# Fitting a helical minibinder to a methionine-rich surface

Methionine, proline and alanine side chains offer a binder little to hydrogen-bond with and no charge to pair with. Recognizing them is largely a matter of matching nonpolar shapes, with polar anchors left to the backbone and neighboring residues. That is the problem posed by this site on a DUF4280 domain-containing protein from Eubacteriales, which combines several loops with an alanine-rich helix.

Target sequence: MANPMVQTAQCTCSFGMTPAMMMVTSQMTVTMGGMPAATIMDGAPMSNIPTFGMCTNPANPAVAAATAAALGTPTPAPCLPATVSWVPGCPTIMVCGKPLLNNNSRLICSYGGVIQPLMTPAITVTTP

Starting minibinder, 88 residues: QLSKEEEREERKKKALAELEKAKKDMERPIAVAEEAIENAMKYFRKNASKGMAESYVRIFKYRMGLVREFRVIFEEIYKAIKKAIKSQ

This is the structural model for those sequences.
């Protein structure tokens, strides 16, 4: 049992230093808990998924550059999310023809980070 | 076996190559983020009420500023590292 992701839901990245609030842009018609529900289309960088502050992943070119400047000392760099696509936690539930996201959903960053929901305000609605 | 001077020049070449790769690898994520923001603004301008569109577009303009700031910060890091490598 899980809760749907909606506008303002918080996410974390496994290599990010701060949580981020997602924005829903895939549709504005279906609301859950009073907020537009997120779909698998809501994974675009900086439009749906903002920065996680600083990134620590050495596979990130910005981190690699910062680390090189520090003579090999692992050094964080600003996060610019390189998101790929959501894996929905409840693929059978559709919103406007797209699978709904719930707090079991995962979003992969190209550098290997896993972005996952931390908190959703839609606590009065449940999904499978 | 390489001489001491040849080892230094080899490390310098490797460092510059790694730096150029990092610069190249950042070009696409920046472009993807800019495109995503532009597409979101177009969507809200066409599909949302006037007040809602104005609110969302303001947010996305701010986010475009953050992407542009990231580009500036990364370019400054790149320049500093390149200068440090060349001065060795």
């Amino acid at each position: 049992m899980a809760n749907p992701m909606v506008q303002t839901a918080q996410c974390t990245c496994s290599f990010g230093m701060t949580p981020a609030m997602m924005m829903v842009t895939s549709q504005m018609t279906v609301t859950m808990g009073g907020m537009p529900a997120a779909t698998i289309m809501d994974g675009a960088p900086m439009s749906n998924i903002p920065t996680f502050g600083m990134c620590t992943n050495p596979a990130n070119p910005a981190v690699a550059a910062a680390t090189a400047a520090a003579l090999g000392t692992p050094t964080p760099a600003p996060c610019l999310p390189a998101t790929v696509s959501w894996v929905p936690g409840c693929p059978t539930i559709m919103v406007c023809g797209k699978p709904l996201l719930n707090n079991n959903s995962r979003l992969i960053c190209s550098y290997g980070g896993v972005i996952q929901p931390l908190m959703t305000p839609a606590i009065t609605v449940t999904t499978p | 076996q390489l001489s001491k001077e040849e080892e230094r020049e080899e490390r310098k070449k490797k460092a510059l190559a790694e730096l150029e790769k990092a610069k190249k690898d950042m070009e696409r994520p920046i472009a993807v983020a800019e495109e995503a923001i532009e597409n979101a603004m177009k969507y809200f301008r066409k599909n949302a009420s006037k007040g809602m569109a104005e609110s969302y577009v303001r947010i996305f303009k701010y986010r475009m500023g953050l992407v542009r700031e990231f580009r500036v910060i990364f370019e400054e890091i790149y320049k500093a590292i390149k200068k440090a490598i060349k001065s060795q």

All structures and binding effects here are computational estimates, and only experiments could confirm them. Each variant is built from and compared with the parent, the best design up to that point.

## 1. A36Y+R63Y+F70D

With A36Y+R63Y+F70D, predicted affinity is far lower. In the parent, binder R63 hydrogen-bonds to the backbone of target M46 and S47, binder F70 rests against target P78 and L80, and binder A36 only grazes the surface. The variant cannot be placed reliably. Losing the arginine, charging a nonpolar contact and crowding position 36 could each contribute.

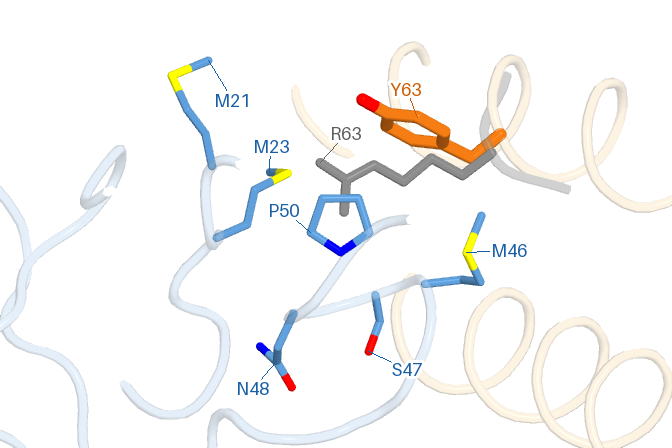
R63Y near target M21, M23, M46, S47, N48 and P50, with the variant overlaid on the parent's pose, the old side chain gray, the new one orange and target residues blue. Only one of the repeated predictions is pictured each time, with dashes for its possible hydrogen bonds; the text follows the consensus of the predictions, so the two can differ.

## 2. I59M+F60V+R63L

The combination I59M+F60V+R63L scores far below the parent. All three original side chains touch target M23, and binder F60 also meets target S47. No dependable binding geometry emerges. Valine offers less surface than phenylalanine, and leucine cannot replace arginine's hydrogen bonds, but the individual effects cannot be separated.

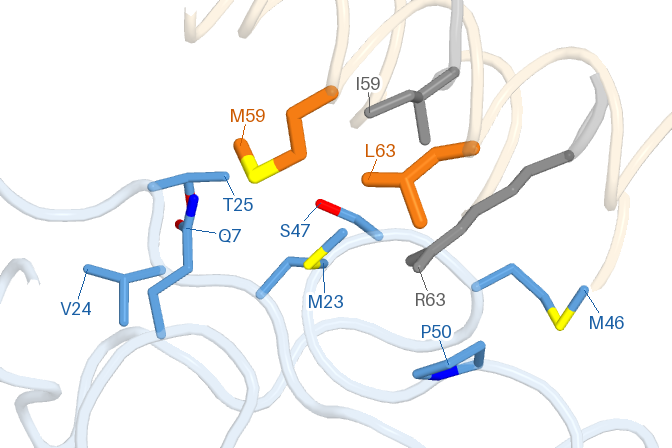
R63L and I59M with target Q7, M23, T25, M46, S47 and P50.

## 3. V67A

V67A is expected to reduce affinity sharply. Binder V67 lies against target M46, as do binder A33, I37 and L66. With alanine, the binder's placement becomes uncertain. Removing two methyl groups plausibly leaves a gap in the nonpolar enclosure around that methionine.

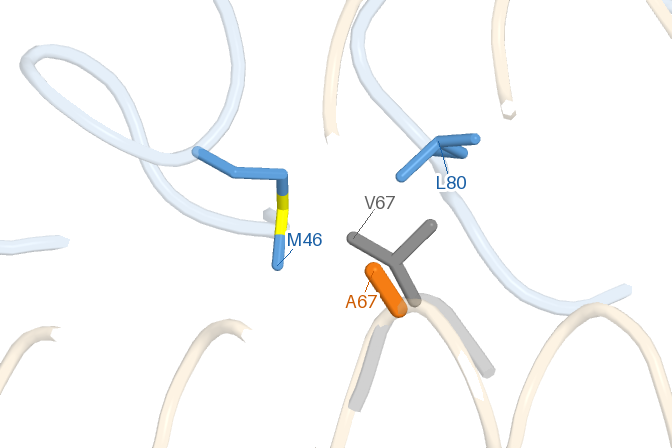
V67A beside target M46 and L80.

## 4. Y43F

The modelled interface improves with Y43F. The tyrosine only skims the target loop from T25 to M28, whereas phenylalanine settles against target T25, Q27 and M28. Nearby, binder F44 gains contact with target M23, while binder I59 loses it and binder Y56 leaves target M28. Dropping the hydroxyl may let the ring sit closer in this setting. This variant becomes the parent.

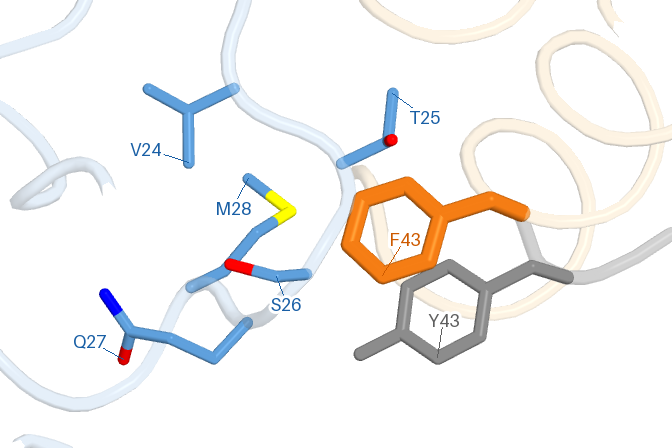
Y43F alongside target V24, T25, S26, Q27 and M28.

## 5. V32W+A40Y+Y56H

Together, V32W+A40Y+Y56H are computed to be strongly unfavorable. In the parent, binder V32 touches target P45, binder A40 brushes target T25 and S47, and binder Y56 contacts target M23 while hydrogen-bonding to target Q7. The new complex is too uncertain to read contacts from. Two bulky aromatics may crowd the first helix's binding face, though the histidine could also matter.

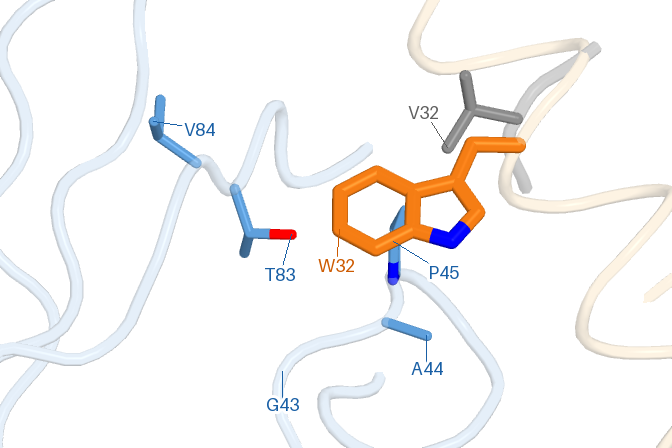
V32W near target G43, A44, P45, T83 and V84.

## 6. F43Q

F43Q scores below the parent. Glutamine forms a hydrogen bond to the backbone of target T25 but gives up the ring's packing against target T25, Q27 and M28. The new bond, for which water would compete, apparently does not repay the lost aromatic surface. F43 stays.

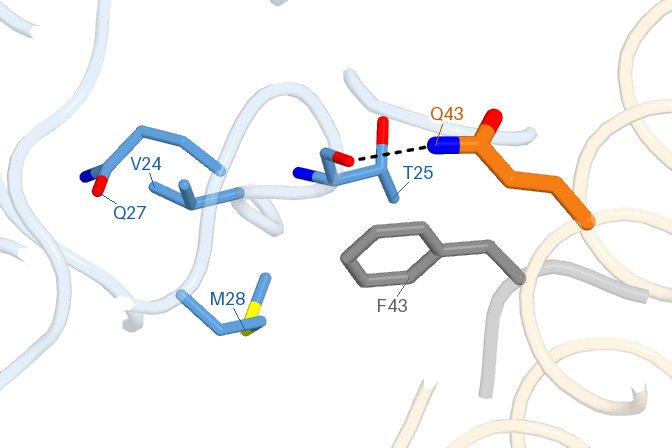
F43Q with target V24, T25, Q27 and M28.

## 7. A36S+F44V+Y56M

Predicted affinity is higher for A36S+F44V+Y56M. Where binder A36 simply touches target P45, serine hydrogen-bonds to that residue's backbone and to target S47. Binder V44 keeps only a faint contact with target T25, giving up phenylalanine's packing there and on target M23. Binder M56 loses tyrosine's hydrogen bond to target Q7 but lies across target Q7, M23 and M28.

The new polar bonds, the flexible methionine or the room freed at position 44 could be responsible. All three changes are carried forward.

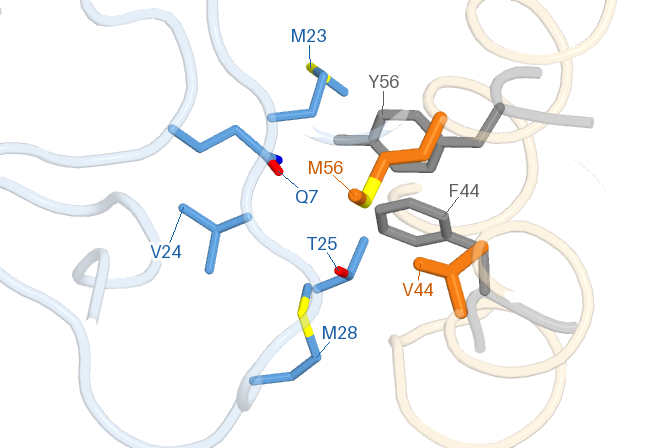
Y56M and F44V among target Q7, M23, V24, T25 and M28.

## 8. F60E

The modelled interface deteriorates markedly with F60E. Binder F60 spans target M23, T25 and S47, and glutamate retains only the last of these. Farther away, binder M26 loses target A62 and A65. The likely cost is twofold: less cover for the target's methionine, and a charge partly withdrawn from water without a partner.

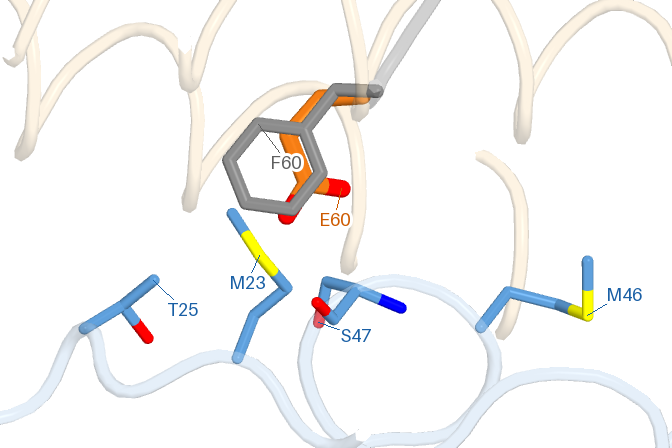
F60E facing target M23, T25, M46 and S47.

## 9. A33L

A33L gives a much lower predicted affinity. Alanine touches target M46, and leucine extends that contact to target P45 and L80. However, binder D25 loses target P61, and binder M26 loses target A62 and A65. The larger side chain may act as a wedge, gaining local contact while lifting its own helix away from the target's.

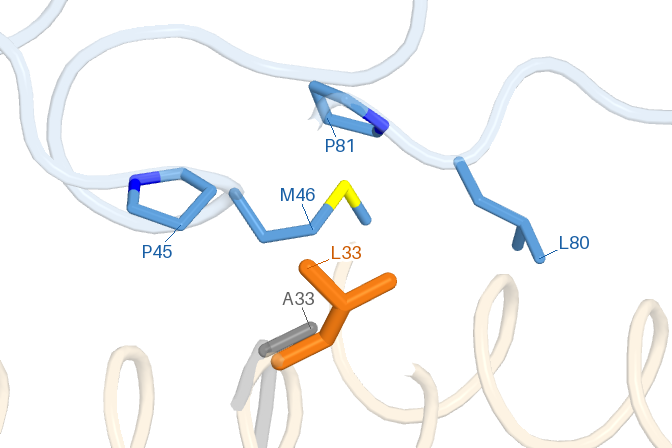
A33L next to target P45, M46, L80 and P81.

## 10. F60H

F60H is computed to be unfavorable. Histidine preserves the contacts with target M23 and S47 and adds a hydrogen bond to the latter's backbone, but no longer reaches target T25. The penalty is smaller than with glutamate, suggesting that a ring helps here and that a larger, nonpolar one fits better.

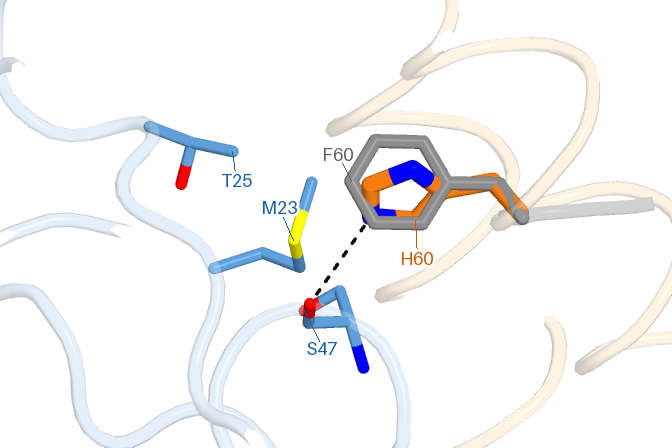
F60H with target M23, T25 and S47.

## 11. I73W

I73W leaves predicted affinity about the same. Isoleucine contacts target P78, while tryptophan also reaches target A62, A66 and A77. Elsewhere, binder S36 loses its hydrogen bonds and some new packing appears. There seems to be room for a large ring but no net reward, and the parent keeps I73.

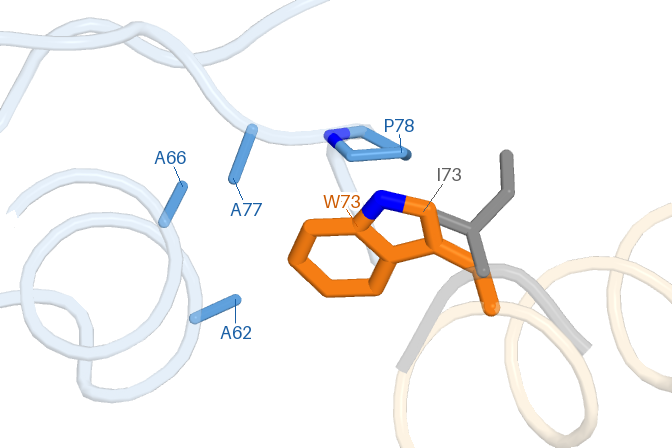
I73W near target A62, A66, A77 and P78.

## 12. F43Y

F43Y scores roughly level with the parent. The restored tyrosine keeps target T25 and M28 but loses target Q27. Phenylalanine's advantage in variant 4 thus appears to depend on its surroundings: with binder positions 36, 44 and 56 since changed, either ring can lie against the loop. F43 is retained.

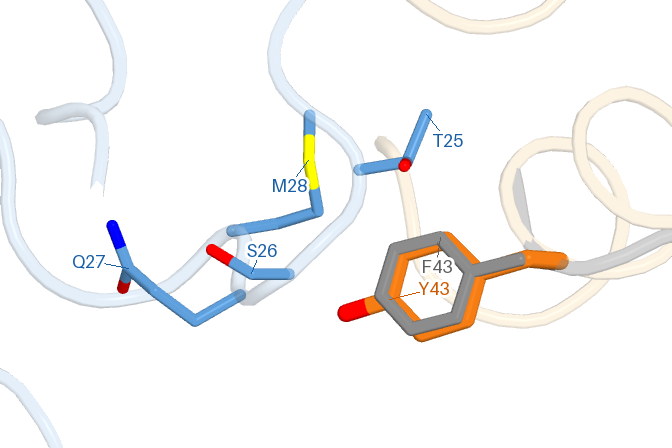
F43Y beside target T25, S26, Q27 and M28.

## 13. I77M

I77M is computed to be essentially neutral. Both side chains touch target A66, with methionine exchanging target A65 for A62. Trading one small nonpolar contact for another plausibly makes little difference, and the parent is unchanged.

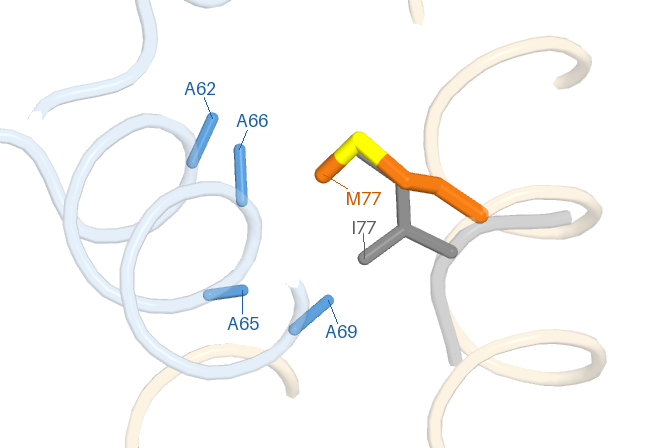
I77M opposite target A62, A65, A66 and A69.

## 14. I81A

I81A is expected to enhance affinity. Isoleucine meets target A65 and A69, whereas alanine sits against target A68 and A69. On the binder's other helix, L19 now reaches target A65 and A22 reaches target P61. A shorter side chain probably lets the target helix approach both binder helices. The gain comes even though binder S36 loses its hydrogen bonds, and this variant becomes the parent.

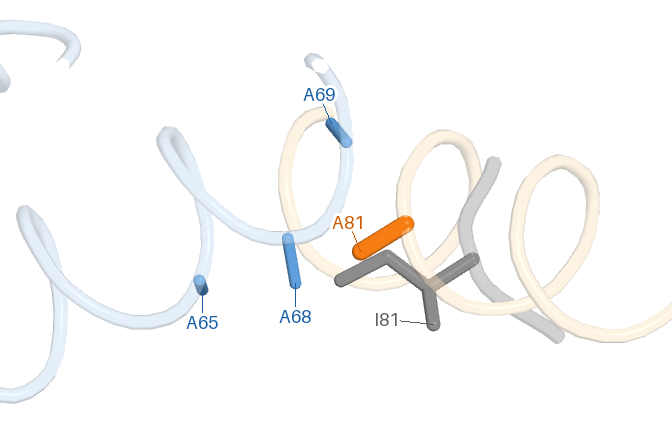
I81A with target A65, A68 and A69.

## 15. V67I

With V67I, the modelled interface holds steady. Isoleucine contacts target M46 just as valine does, and no other contacts shift. Taken with variant 3, this suggests that the position needs at least valine's bulk and tolerates one more carbon. V67 stays.

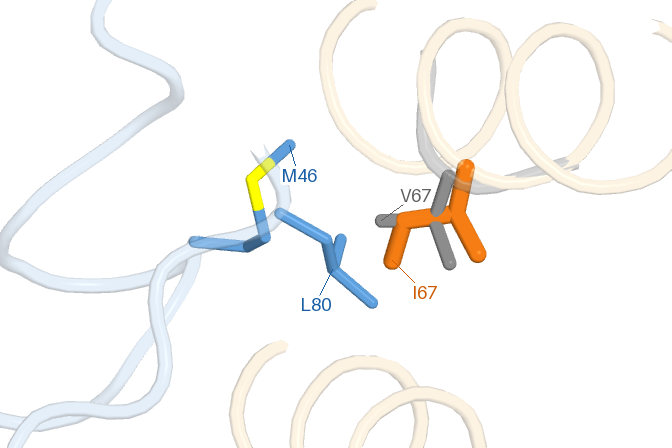
V67I near target M46 and L80.

## 16. A81L

Predicted affinity is lower with A81L. Leucine keeps target A68 and A69 and adds target A65, but binder L19, A22 and A84 lose their contacts with target A65, P61 and A69, respectively. This largely mirrors variant 14, supporting the idea that bulk at position 81 holds the surfaces apart.

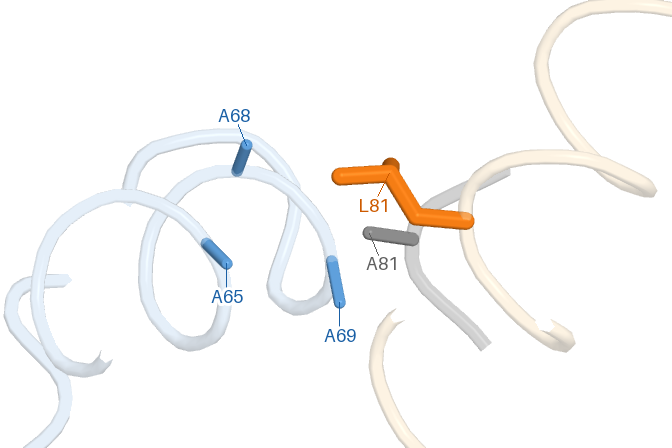
A81L facing target A65, A68 and A69.

## The resulting design

The best design is variant 14, which carries A36S+Y43F+F44V+Y56M+I81A. Its predicted affinity is far higher than that of the start, and its interface is modelled with confidence.

Final sequence: QLSKEEEREERKKKALAELEKAKKDMERPIAVAEESIENAMKFVRKNASKGMAESMVRIFKYRMGLVREFRVIFEEIYKAAKKAIKSQ

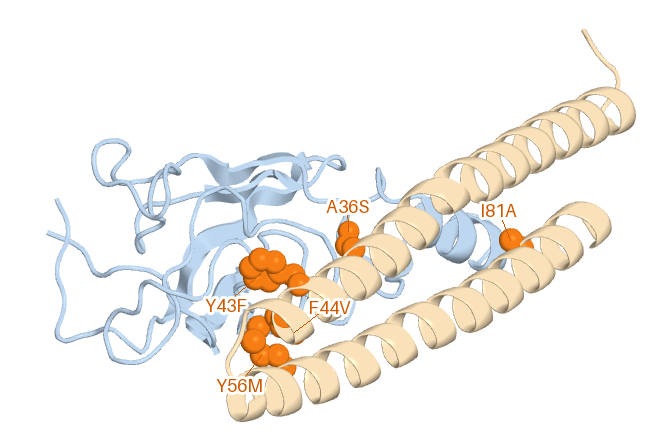
The whole final complex, with the target pale blue, the binder pale orange and side chains that differ from the start as orange spheres.

## What this target wants from a binder

Around target M46, the predictions favor a closely fitted nonpolar enclosure: a small binder A33, valine or isoleucine at 67, and I37 and L66 alongside. Binder R63 bonds to the target backbone nearby, and binder F70 covers target P78 and L80. Both look worth keeping, although neither is changed in isolation.

Across target M23 to M28, the predictions favor phenylalanine at binder position 60 and phenylalanine or tyrosine at 43. Binder S36, V44 and M56 are supported only as a group. Toward the target's alanine-rich helix, alanine is preferred at binder position 81, while 73 and 77 each accept another hydrophobic side chain without clear gain.

The computed results argue against polar or charged replacements for the rings at 43 and 60, against shrinking 67, and against bulk at 33 or 81, where a larger side chain appears to push its neighbors off the target.